Researcher: The target is a DUF2511 domain-containing protein from Pseudomonadota, and the sequence shown may be only one of its domains.

Target sequence: MSTKRFCISFLVCLLSACGAAGTEVSSDQFGKRWPFTVQKGIVDCKPPQSAIFITNGKSYQLNGSAMSAGYPPIDPIWRDNPEIPGTKISLGEMIRLAREHCRK

Starting binder, a 66-residue minibinder: DEDIDEDIIEDIEDMIWSLIKGSGKDPELAEKAAKKMIKEFAKDNPKAVDVAKELFKKFIKIIEKN

Structure prediction before any mutation:
Amino acid sequence: MSTKRFCISFLVCLLSACGAAGTEVSSDQFGKRWPFTVQKGIVDCKPPQSAIFITNGKSYQLNGSAMSAGYPPIDPIWRDNPEIPGTKISLGEMIRLAREHCRK
Amino acid sequence: DEDIDEDIIEDIEDMIWSLIKGSGKDPELAEKAAKKMIKEFAKDNPKAVDVAKELFKKFIKIIEKN
């Protein structure tokens, strides 16, 4: 066995990571409806009703329940709405996706 | 109010929270943003649209009085 022709490349088969809780979301998926200044993250829900967005090792509040639970404010990563200057892009779709993880 | 699931009412309350926070508590900006949020909400919740409109109007009026 002088050659190192090792099983032809099964190394690619191990790319999938086991699932983290929540739903992975990204700017590419949502386009203009994407409300965050970062490109991706995970929306999740901590019982009973705390909607959060997880990115860069931080869990940001998406609703009042998460704010009361002490999650950091979304404001630093919340996009401005170009159609209505002075407002932010709606969090509604992200909140709805997050809250599904507290619904059974 | 008759067949509106409590989960949907909580979703509306969350939308109002985010609306008020995202508009800087300016009632004219909040009203413009609310129309857009309610339009998106209506796609998945056609029976709850009237409740959502009523709750948004109530909270925007509270902002106007302050």
């Amino acid at each position: 066995m002088s050659t190192k022709r090792f099983c032809i490349s099964f190394l690619v088969c191990l790319l999938s990571a086991c699932g983290a809780a929540g739903t992975e979301v990204s700017s590419d998926q949502f386009g203009k409806r994407w409300p965050f200044t970062v490109q991706k993250g995970i929306v999740d829900c901590k019982p009973p009703q705390s909607a959060i967005f997880i990115t860069n090792g931080k869990s940001y509040q998406l609703n009042g329940s998460a704010m009361s639970a002490g999650y950091p404010p979304i404001d630093p990563i919340w996009r401005d709405n170009p159609e209505i200057p002075g407002t932010k892009i709606s969090l509604g779709e992200m909140i709805r996706l997050a809250r599904e993880h507290c619904r059974k | 109010d008759e067949d509106i699931d409590e989960d949907i009412i909580e979703d509306i309350e969350d939308m109002i929270w985010s609306l008020i926070k995202g508009s800087g508590k300016d009632p004219e900006l909040a009203e413009k943003a609310a129309k857009k949020m309610i339009k998106e909400f209506a796609k998945d919740n056609p029976k709850a649209v009237d409740v959502a409109k009523e709750l948004f109007k109530k909270f925007i009026k509270i902002i106007e009085k302050n």

What does the binding site look like?

Modeller: It is mixed in character. On the target, Arg96, Arg99 and Arg103 give one helix a strongly positive face, with Leu91 and Ile95 nearby. Gln61, Leu62, Asn63, Gly64 and Met67 form a second patch. Loops add Asp75, Trp78, the stretch from Glu83 to Ser90, and Arg33. The binder meets all this with two helices. In helix 1, Asp7, Glu10, Asp11 and Asp14 face the arginines, Trp17 covers the Gln61 to Met67 patch, and Lys21 reaches Asp75 and Trp78. In helix 2, Leu29, Lys32 and Lys36 lie along the loop from Glu83 to Thr87. These structures, and every outcome we discuss, come from a structure prediction model, not from measurements.

Researcher: Start with helix 2. True or false: the Leu29 to Ala design would outperform the starting design in binding the target?

Modeller: False; the two are predicted to tie, so the starting design remains the running best. Leu29 rests against the target's Gly86 and Thr87. Ala29 keeps only slight contact with Ile84, Pro85 and Thr87. The leucine's extra bulk seems to add little here.

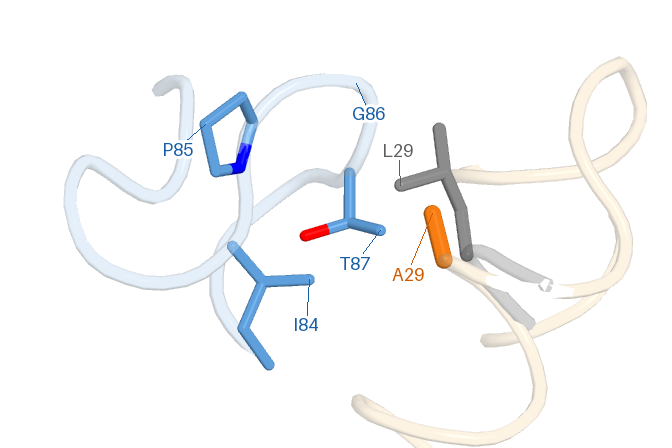
Leu29 to Ala beside the target's Ile84, Pro85, Gly86 and Thr87, with the old side chain in gray, the new one in orange and the target's residues in blue. Here and below, any dashes link polar atoms that lie close in one sampled model; the text follows the consensus of the predictions, so the two can differ.

Researcher: Now helix 1. Would Asp14 to Tyr hurt how this binder sticks to the target?

Modeller: Yes, it's predicted to hurt, and the running best stays. Asp14 hydrogen-bonds to the target's Asn63, touches Ile95 and forms a salt bridge with Arg99. Tyr14 does find partners: its side chain hydrogen-bonds to the backbone of Leu62, Asn63 and Gly64. But the whole pose shifts, and Asp11 trades Arg99 and Arg103 for Arg96. A likely reason is that tyrosine lacks the negative charge that pairs with Arg99.

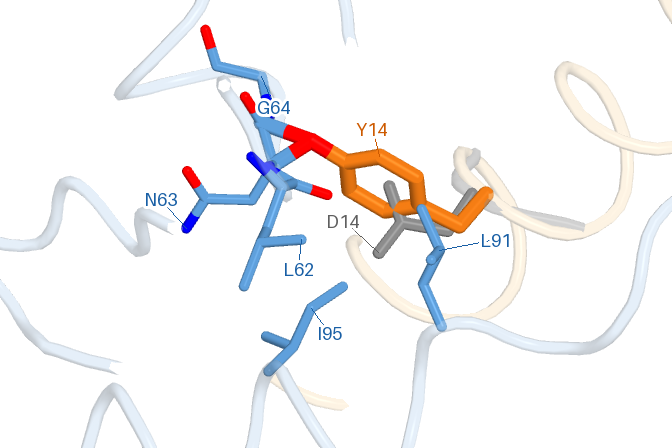
Asp14 to Tyr, with the old binder laid onto the new pose, near the target's Leu62, Asn63, Gly64, Leu91 and Ile95.

Researcher: Would the Asp11 to Thr design weaken the binder's grip on the target?

Modeller: No, the model expects it to improve the grip, and this change is carried forward as the new running best. Asp11 has salt bridges with the target's Arg99 and Arg103. Thr11 gives those up, but hydrogen-bonds to Arg99 and packs against it. Asp7 now pairs with Arg99 as well, Asp14 packs on it, and Lys21 gains a hydrogen bond to Gln61. Perhaps one fewer negative charge eases repulsion among the crowded acids of helix 1.

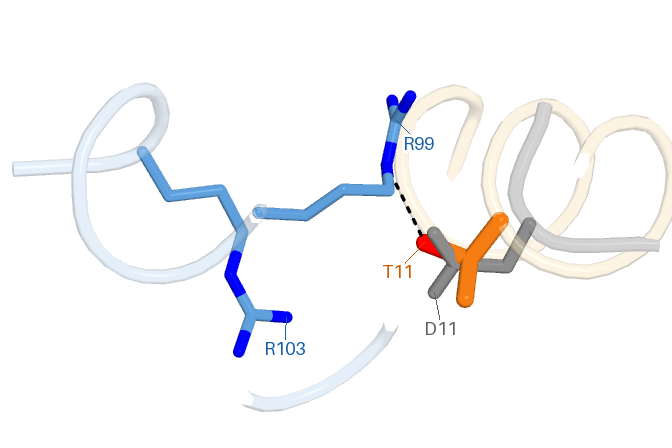
Asp11 to Thr beside the target's Arg99 and Arg103.

Researcher: True or false: Glu10 to Gly would cost the binder some of its binding to the target?

Modeller: False; binding is predicted to be retained, without a gain, so the running best is unchanged. Glu10 has a salt bridge with the target's Arg99, and Gly10, with no side chain to offer, leaves only a faint contact. Asp7 and Asp14 also serve Arg99, which may be why the loss is tolerated.

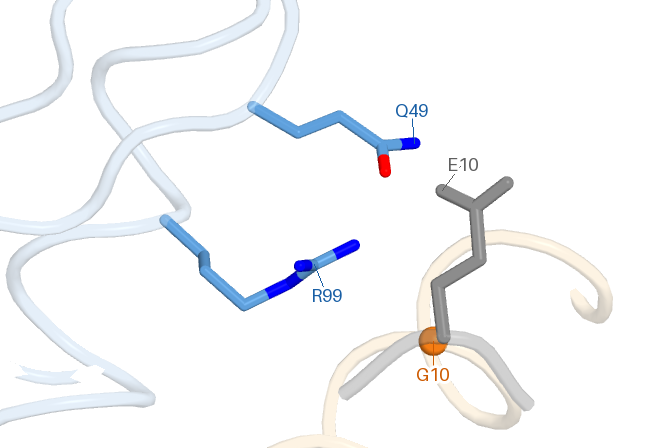
Glu10 to Gly near the target's Gln49 and Arg99.

Researcher: The next design makes two changes, Ser18 to Ala in helix 1 and Asp44 to Gln in helix 2. Does the pair leave binding unchanged?

Modeller: No, predicted binding goes up, and both changes are carried into the new running best. Ser18 packs on the target's Leu91, and Ala18 does the same. Position 44 has no steady target contact before or after. A nonpolar alanine may suit Leu91 better than a polar serine, but the changes came together, so neither can be given the credit.

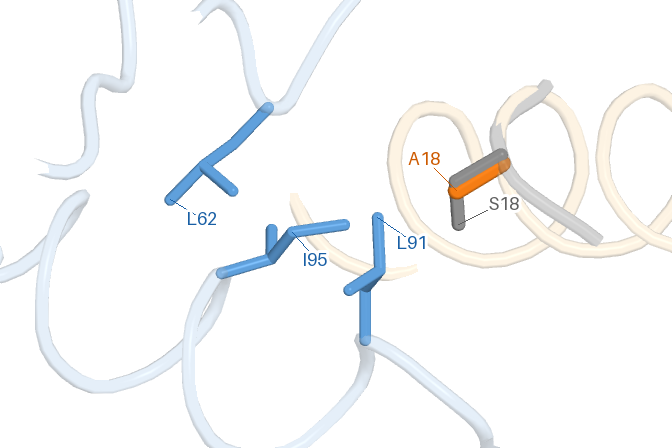
Ser18 to Ala near the target's Leu62, Leu91 and Ile95.

Researcher: At the end of helix 1, is Gly22 to Ala bad news for the binding?

Modeller: Yes, very bad news by the prediction: binding falls far below the running best, which stays. Yet the local contacts look healthy. The backbone hydrogen bond between residue 22 and the target's Lys88 survives, and Ala22 adds packing on Trp78 and Lys88. The losses are elsewhere in helix 1: Asp14 from Arg99, Trp17 from Leu62 and Ala18 from Leu91. The contacts don't show why so small a change would do this.

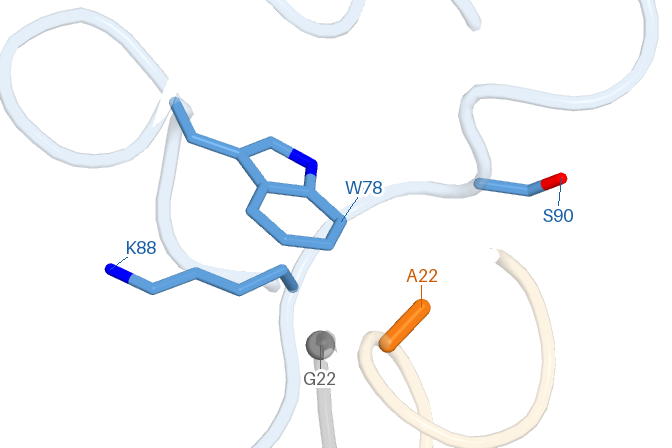
Gly22 to Ala near the target's Trp78, Lys88 and Ser90.

Researcher: Back to position 29. True or false: the Leu29 to Glu design would outperform the running best?

Modeller: False; it is predicted to underperform by a wide margin, and the running best holds. Leu29 packs on the target's Gly86 and Thr87, while Glu29 keeps only Thr87. Lys32 also loses its packing on Ile84. The likely problem is a charged side chain placed where the neighbouring target residues are uncharged.

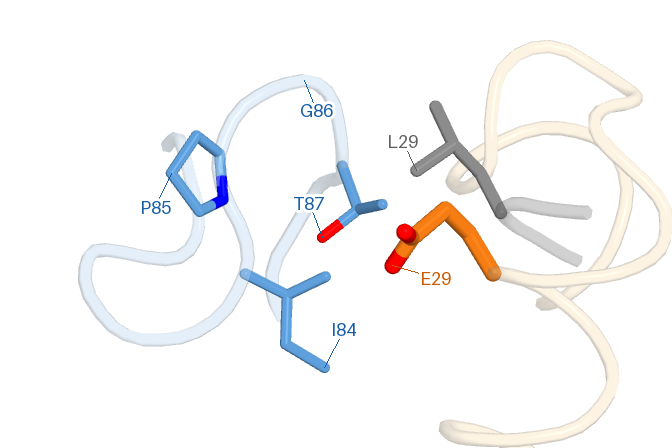
Leu29 to Glu beside the target's Ile84, Pro85, Gly86 and Thr87.

Researcher: Would Glu10 to Leu hurt how this binder sticks to the target?

Modeller: Likely no real effect, according to the model, and the running best stays. In the current design Glu10 hydrogen-bonds to the target's Gln49 and has a salt bridge with Arg99. Leu10 only grazes both, and Lys21 loses its hydrogen bond to Gln61. As with glycine, the other acids around Arg99 may cover for the missing charge.

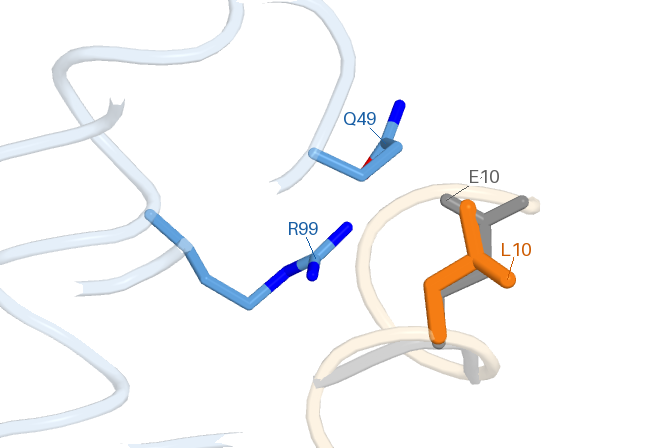
Glu10 to Leu near the target's Gln49 and Arg99.

Researcher: Would the Leu29 to Arg design weaken the binder's grip on the target?

Modeller: Yes, it is expected to weaken binding, though less drastically than glutamate did, and the running best is kept. Arg29 still packs on the target's Gly86 but loses Thr87, and Trp17 loses Leu62. With both charge signs now predicted to do worse, charge itself looks unwelcome at this spot.

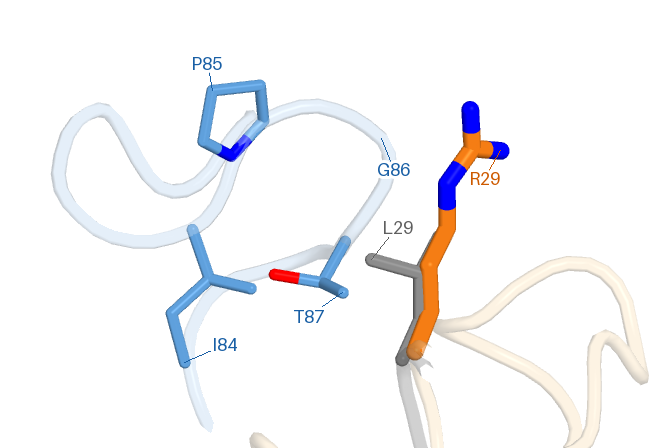
Leu29 to Arg beside the target's Ile84, Pro85, Gly86 and Thr87.

Researcher: True or false: Met37 to Glu, in helix 2, would cost the binder some of its binding?

Modeller: False; the model predicts a gain, and this becomes the new running best. Met37 has no steady target contact, whereas Glu37 hydrogen-bonds to the target's Ser90. Nearby, Lys36 adds packing on Ile84 and Glu40 gains a salt bridge with Arg33. Trp17 picks up Gln61, while Lys21 loses its hydrogen bond to that residue. The likely reason is that a polar side chain can use Ser90 where methionine could not.

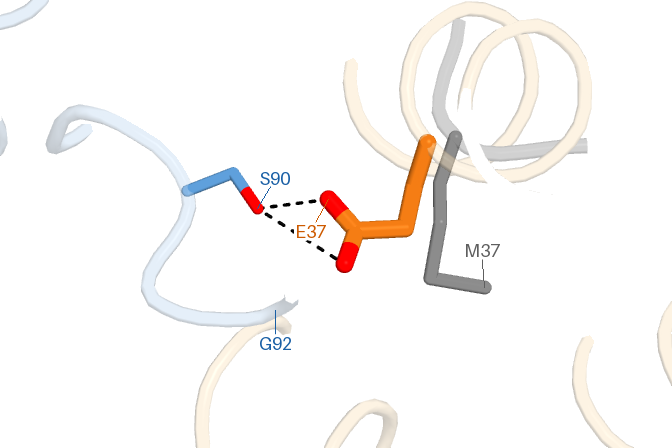
Met37 to Glu near the target's Ser90 and Gly92.

Researcher: Does Asp5 to Ser, before helix 1, leave binding unchanged?

Modeller: Yes, it is predicted to be unchanged, so the running best stays. Neither Asp5 nor Ser5 has a steady contact with the target, so a neutral result is unsurprising.

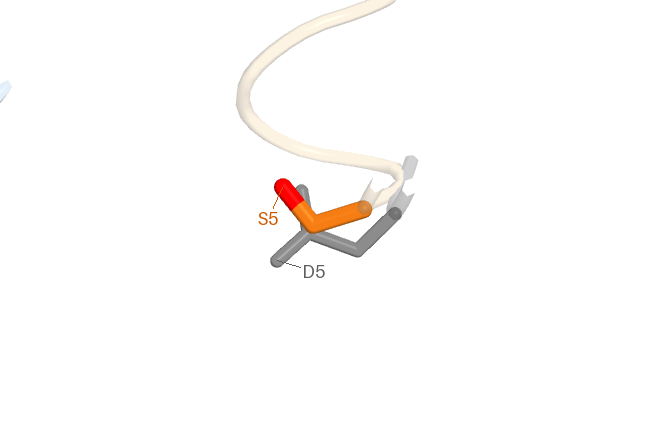
Asp5 to Ser, with no target residue close enough to be drawn.

Researcher: Next, two neighbouring changes together: Lys21 to Arg and Gly22 to Ser. Are they bad news for the binding?

Modeller: Neither good nor bad, by the prediction, and the running best is kept. Arg21 preserves the salt bridge with the target's Asp75 and the packing on Trp78, as expected of another positive side chain. Ser22 keeps the backbone hydrogen bond to Lys88 and packs on Trp78 and Lys88, just as Ala22 did. Why serine is tolerated here and alanine was not, the contacts don't say.

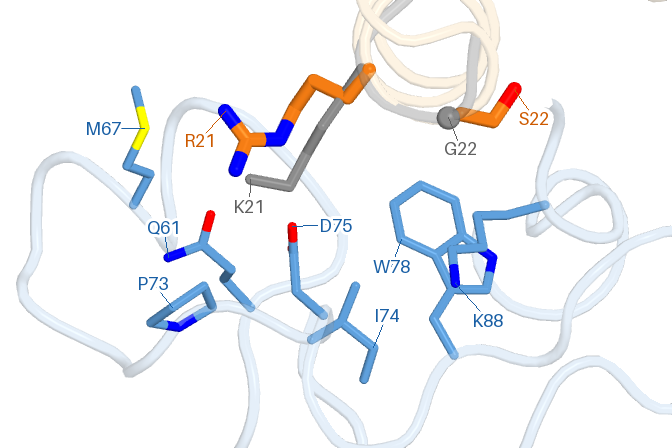
Lys21 to Arg and Gly22 to Ser near the target's Gln61, Met67, Pro73, Ile74, Asp75, Trp78 and Lys88.

Researcher: True or false: a design with Lys21 to Gln and Ala34 to Phe would outperform the running best?

Modeller: False; a tie is predicted, and the running best stays. Gln21 loses the salt bridge with the target's Asp75, being uncharged, but still packs on Trp78. Position 34 has no steady target contact with either residue. Because the changes are paired, one could be masking the other.

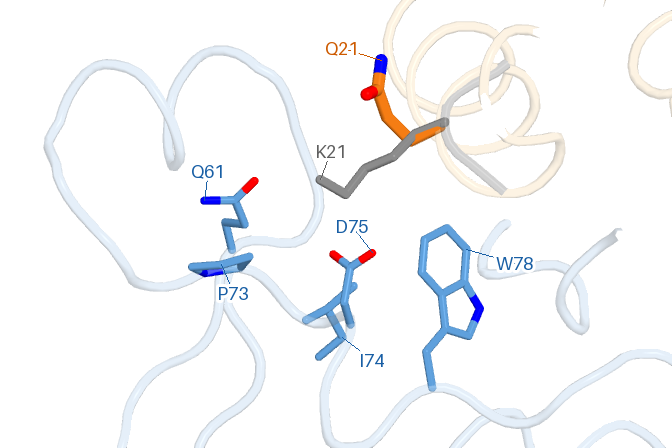
Lys21 to Gln near the target's Gln61, Pro73, Ile74, Asp75 and Trp78.

Researcher: Would Lys36 to Phe, in helix 2, hurt how the binder sticks to the target?

Modeller: Yes, it's predicted to hurt, and the running best remains. Lys36 has a salt bridge with the target's Glu83 and packs on Ile84. Phe36 packs on both residues but, having no charge, cannot pair with Glu83. That lost pairing is the likeliest cost.

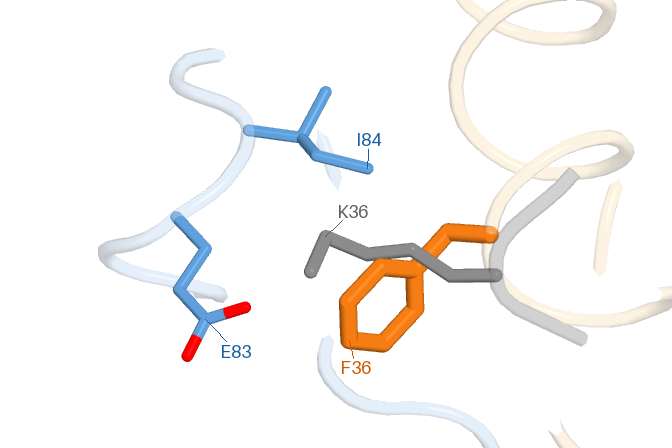
Lys36 to Phe beside the target's Glu83 and Ile84.

Researcher: Another pair: Lys21 to Glu with Leu29 to Phe. Would this design weaken the binder's grip?

Modeller: Yes, the model expects much weaker binding, and the running best holds. Glu21 still packs on the target's Trp78 but loses the salt bridge with Asp75. Phe29 keeps Leu29's packing on Gly86 and Thr87. Trp17 loses Gln61, and Glu40 loses Arg33. Putting a negative charge near Asp75 is a plausible culprit, but the pairing leaves phenylalanine's share unknown.

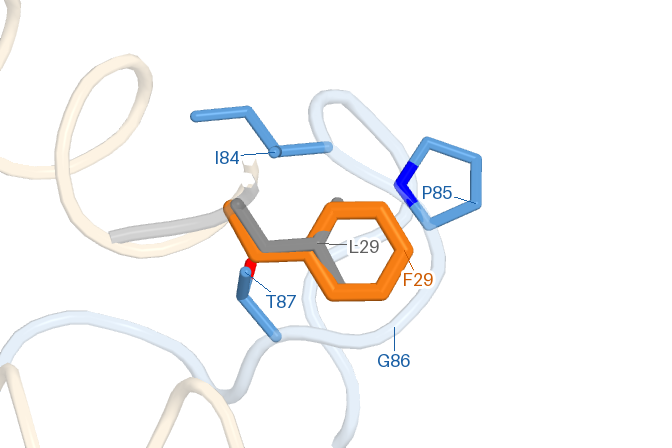
Leu29 to Phe beside the target's Ile84, Pro85, Gly86 and Thr87.

Researcher: True or false: Glu40 to Gln would cost the binder some of its binding to the target?

Modeller: False; binding is predicted to hold steady, and the running best stays. Glu40 has a salt bridge with the target's Arg33 but also sits close to Glu93, a like charge. Gln40 has only faint contact with either. Losing an attraction and a repulsion together may roughly cancel.

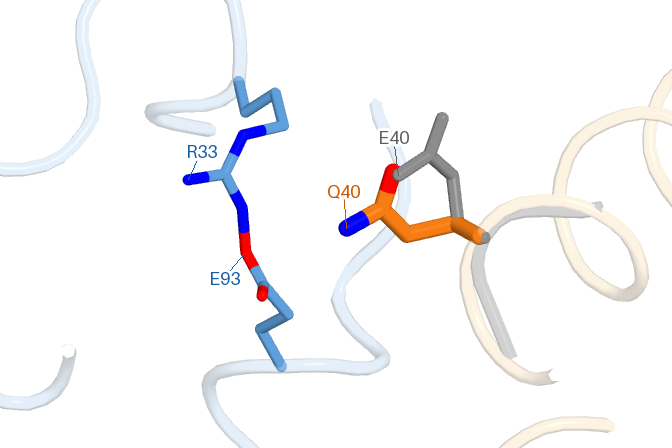
Glu40 to Gln near the target's Arg33 and Glu93.

Researcher: Does the pair Met15 to Ile and Ser23 to Ala, both in helix 1, leave binding unchanged?

Modeller: No, predicted binding goes down, and the running best is kept. Ile15 holds Met15's packing on the target's Gly92 and adds Ile95, while position 23 only skims Gly86 and Thr87 either way. Contacts vanish elsewhere: Asp14 from Ile95, Trp17 from Gln61 and Lys36 from Ile84. The local contacts don't explain the drop, and the two changes can't be separated.

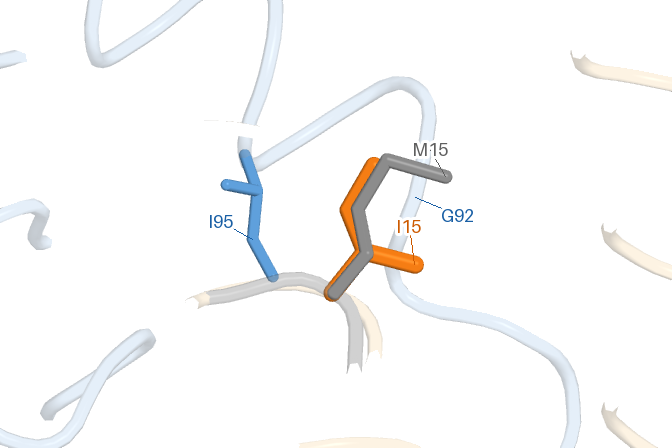
Met15 to Ile near the target's Gly92 and Ile95.

Researcher: Is Glu10 to Gly, now combined with Phe41 to Ile in helix 2, bad news for the binding?

Modeller: Neither good nor bad, the model suggests, so the running best stays. Gly10 gives up the hydrogen bond to the target's Gln49 and the salt bridge with Arg99, keeping a faint touch on Arg99. Position 41 has no steady target contact before or after, and Glu40 loses Arg33. This agrees with the earlier neutral results at position 10.

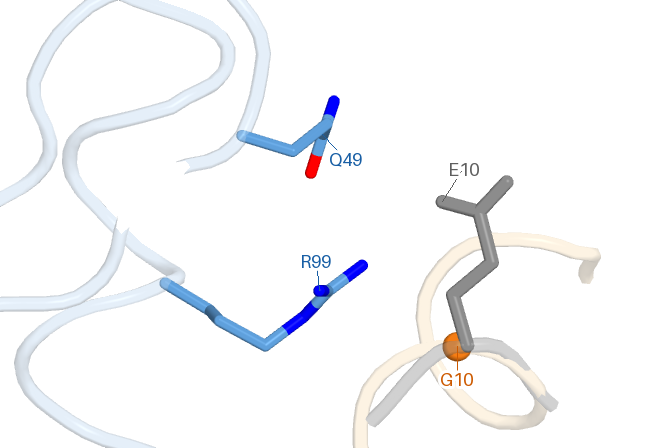
Glu10 to Gly near the target's Gln49 and Arg99.

Researcher: Which design stands as the best overall?

Modeller: The one carrying Asp11 to Thr, Ser18 to Ala, Asp44 to Gln and Met37 to Glu. It is predicted to bind far better than the starting design, though whether it really binds is unknown.

Final binder sequence: DEDIDEDIIETIEDMIWALIKGSGKDPELAEKAAKKEIKEFAKQNPKAVDVAKELFKKFIKIIEKN

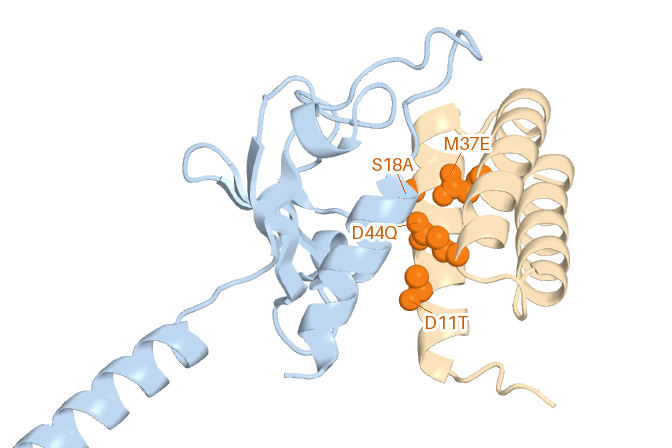
The whole final complex, with the target in pale blue, the binder in pale orange, and the side chains that differ from the start as orange spheres.

Researcher: So what does this target want from a binder?

Modeller: The predictions favor acids facing the target's arginines, but not as many as possible. Asp14 is worth keeping over tyrosine, Thr11 does better than aspartate, and position 10 tolerates glycine or leucine. At position 29, keep the side chain uncharged: leucine and alanine tie, while glutamate and arginine both lose. Phenylalanine there is unresolved.

Lys36 should keep its positive charge for Glu83, and Glu37 offers a polar partner for Ser90. At position 21, lysine or arginine suits Asp75. Glutamine was tolerated in a paired design, and glutamate is best avoided, though its evidence is also paired. Keep Gly22 and avoid alanine there; serine passed alongside Arg21. Position 40 tolerates losing its charge.

Ala18 and Gln44 are favored only as a pair, and the final model does show Gln44 hydrogen-bonding to Arg96. Met15 is the safer choice over isoleucine, with the doubt that Ser23 changed too. Trp17, with its broad packing from Gln61 to Met67, looks central in the model, but it was never varied, so its importance is an inference.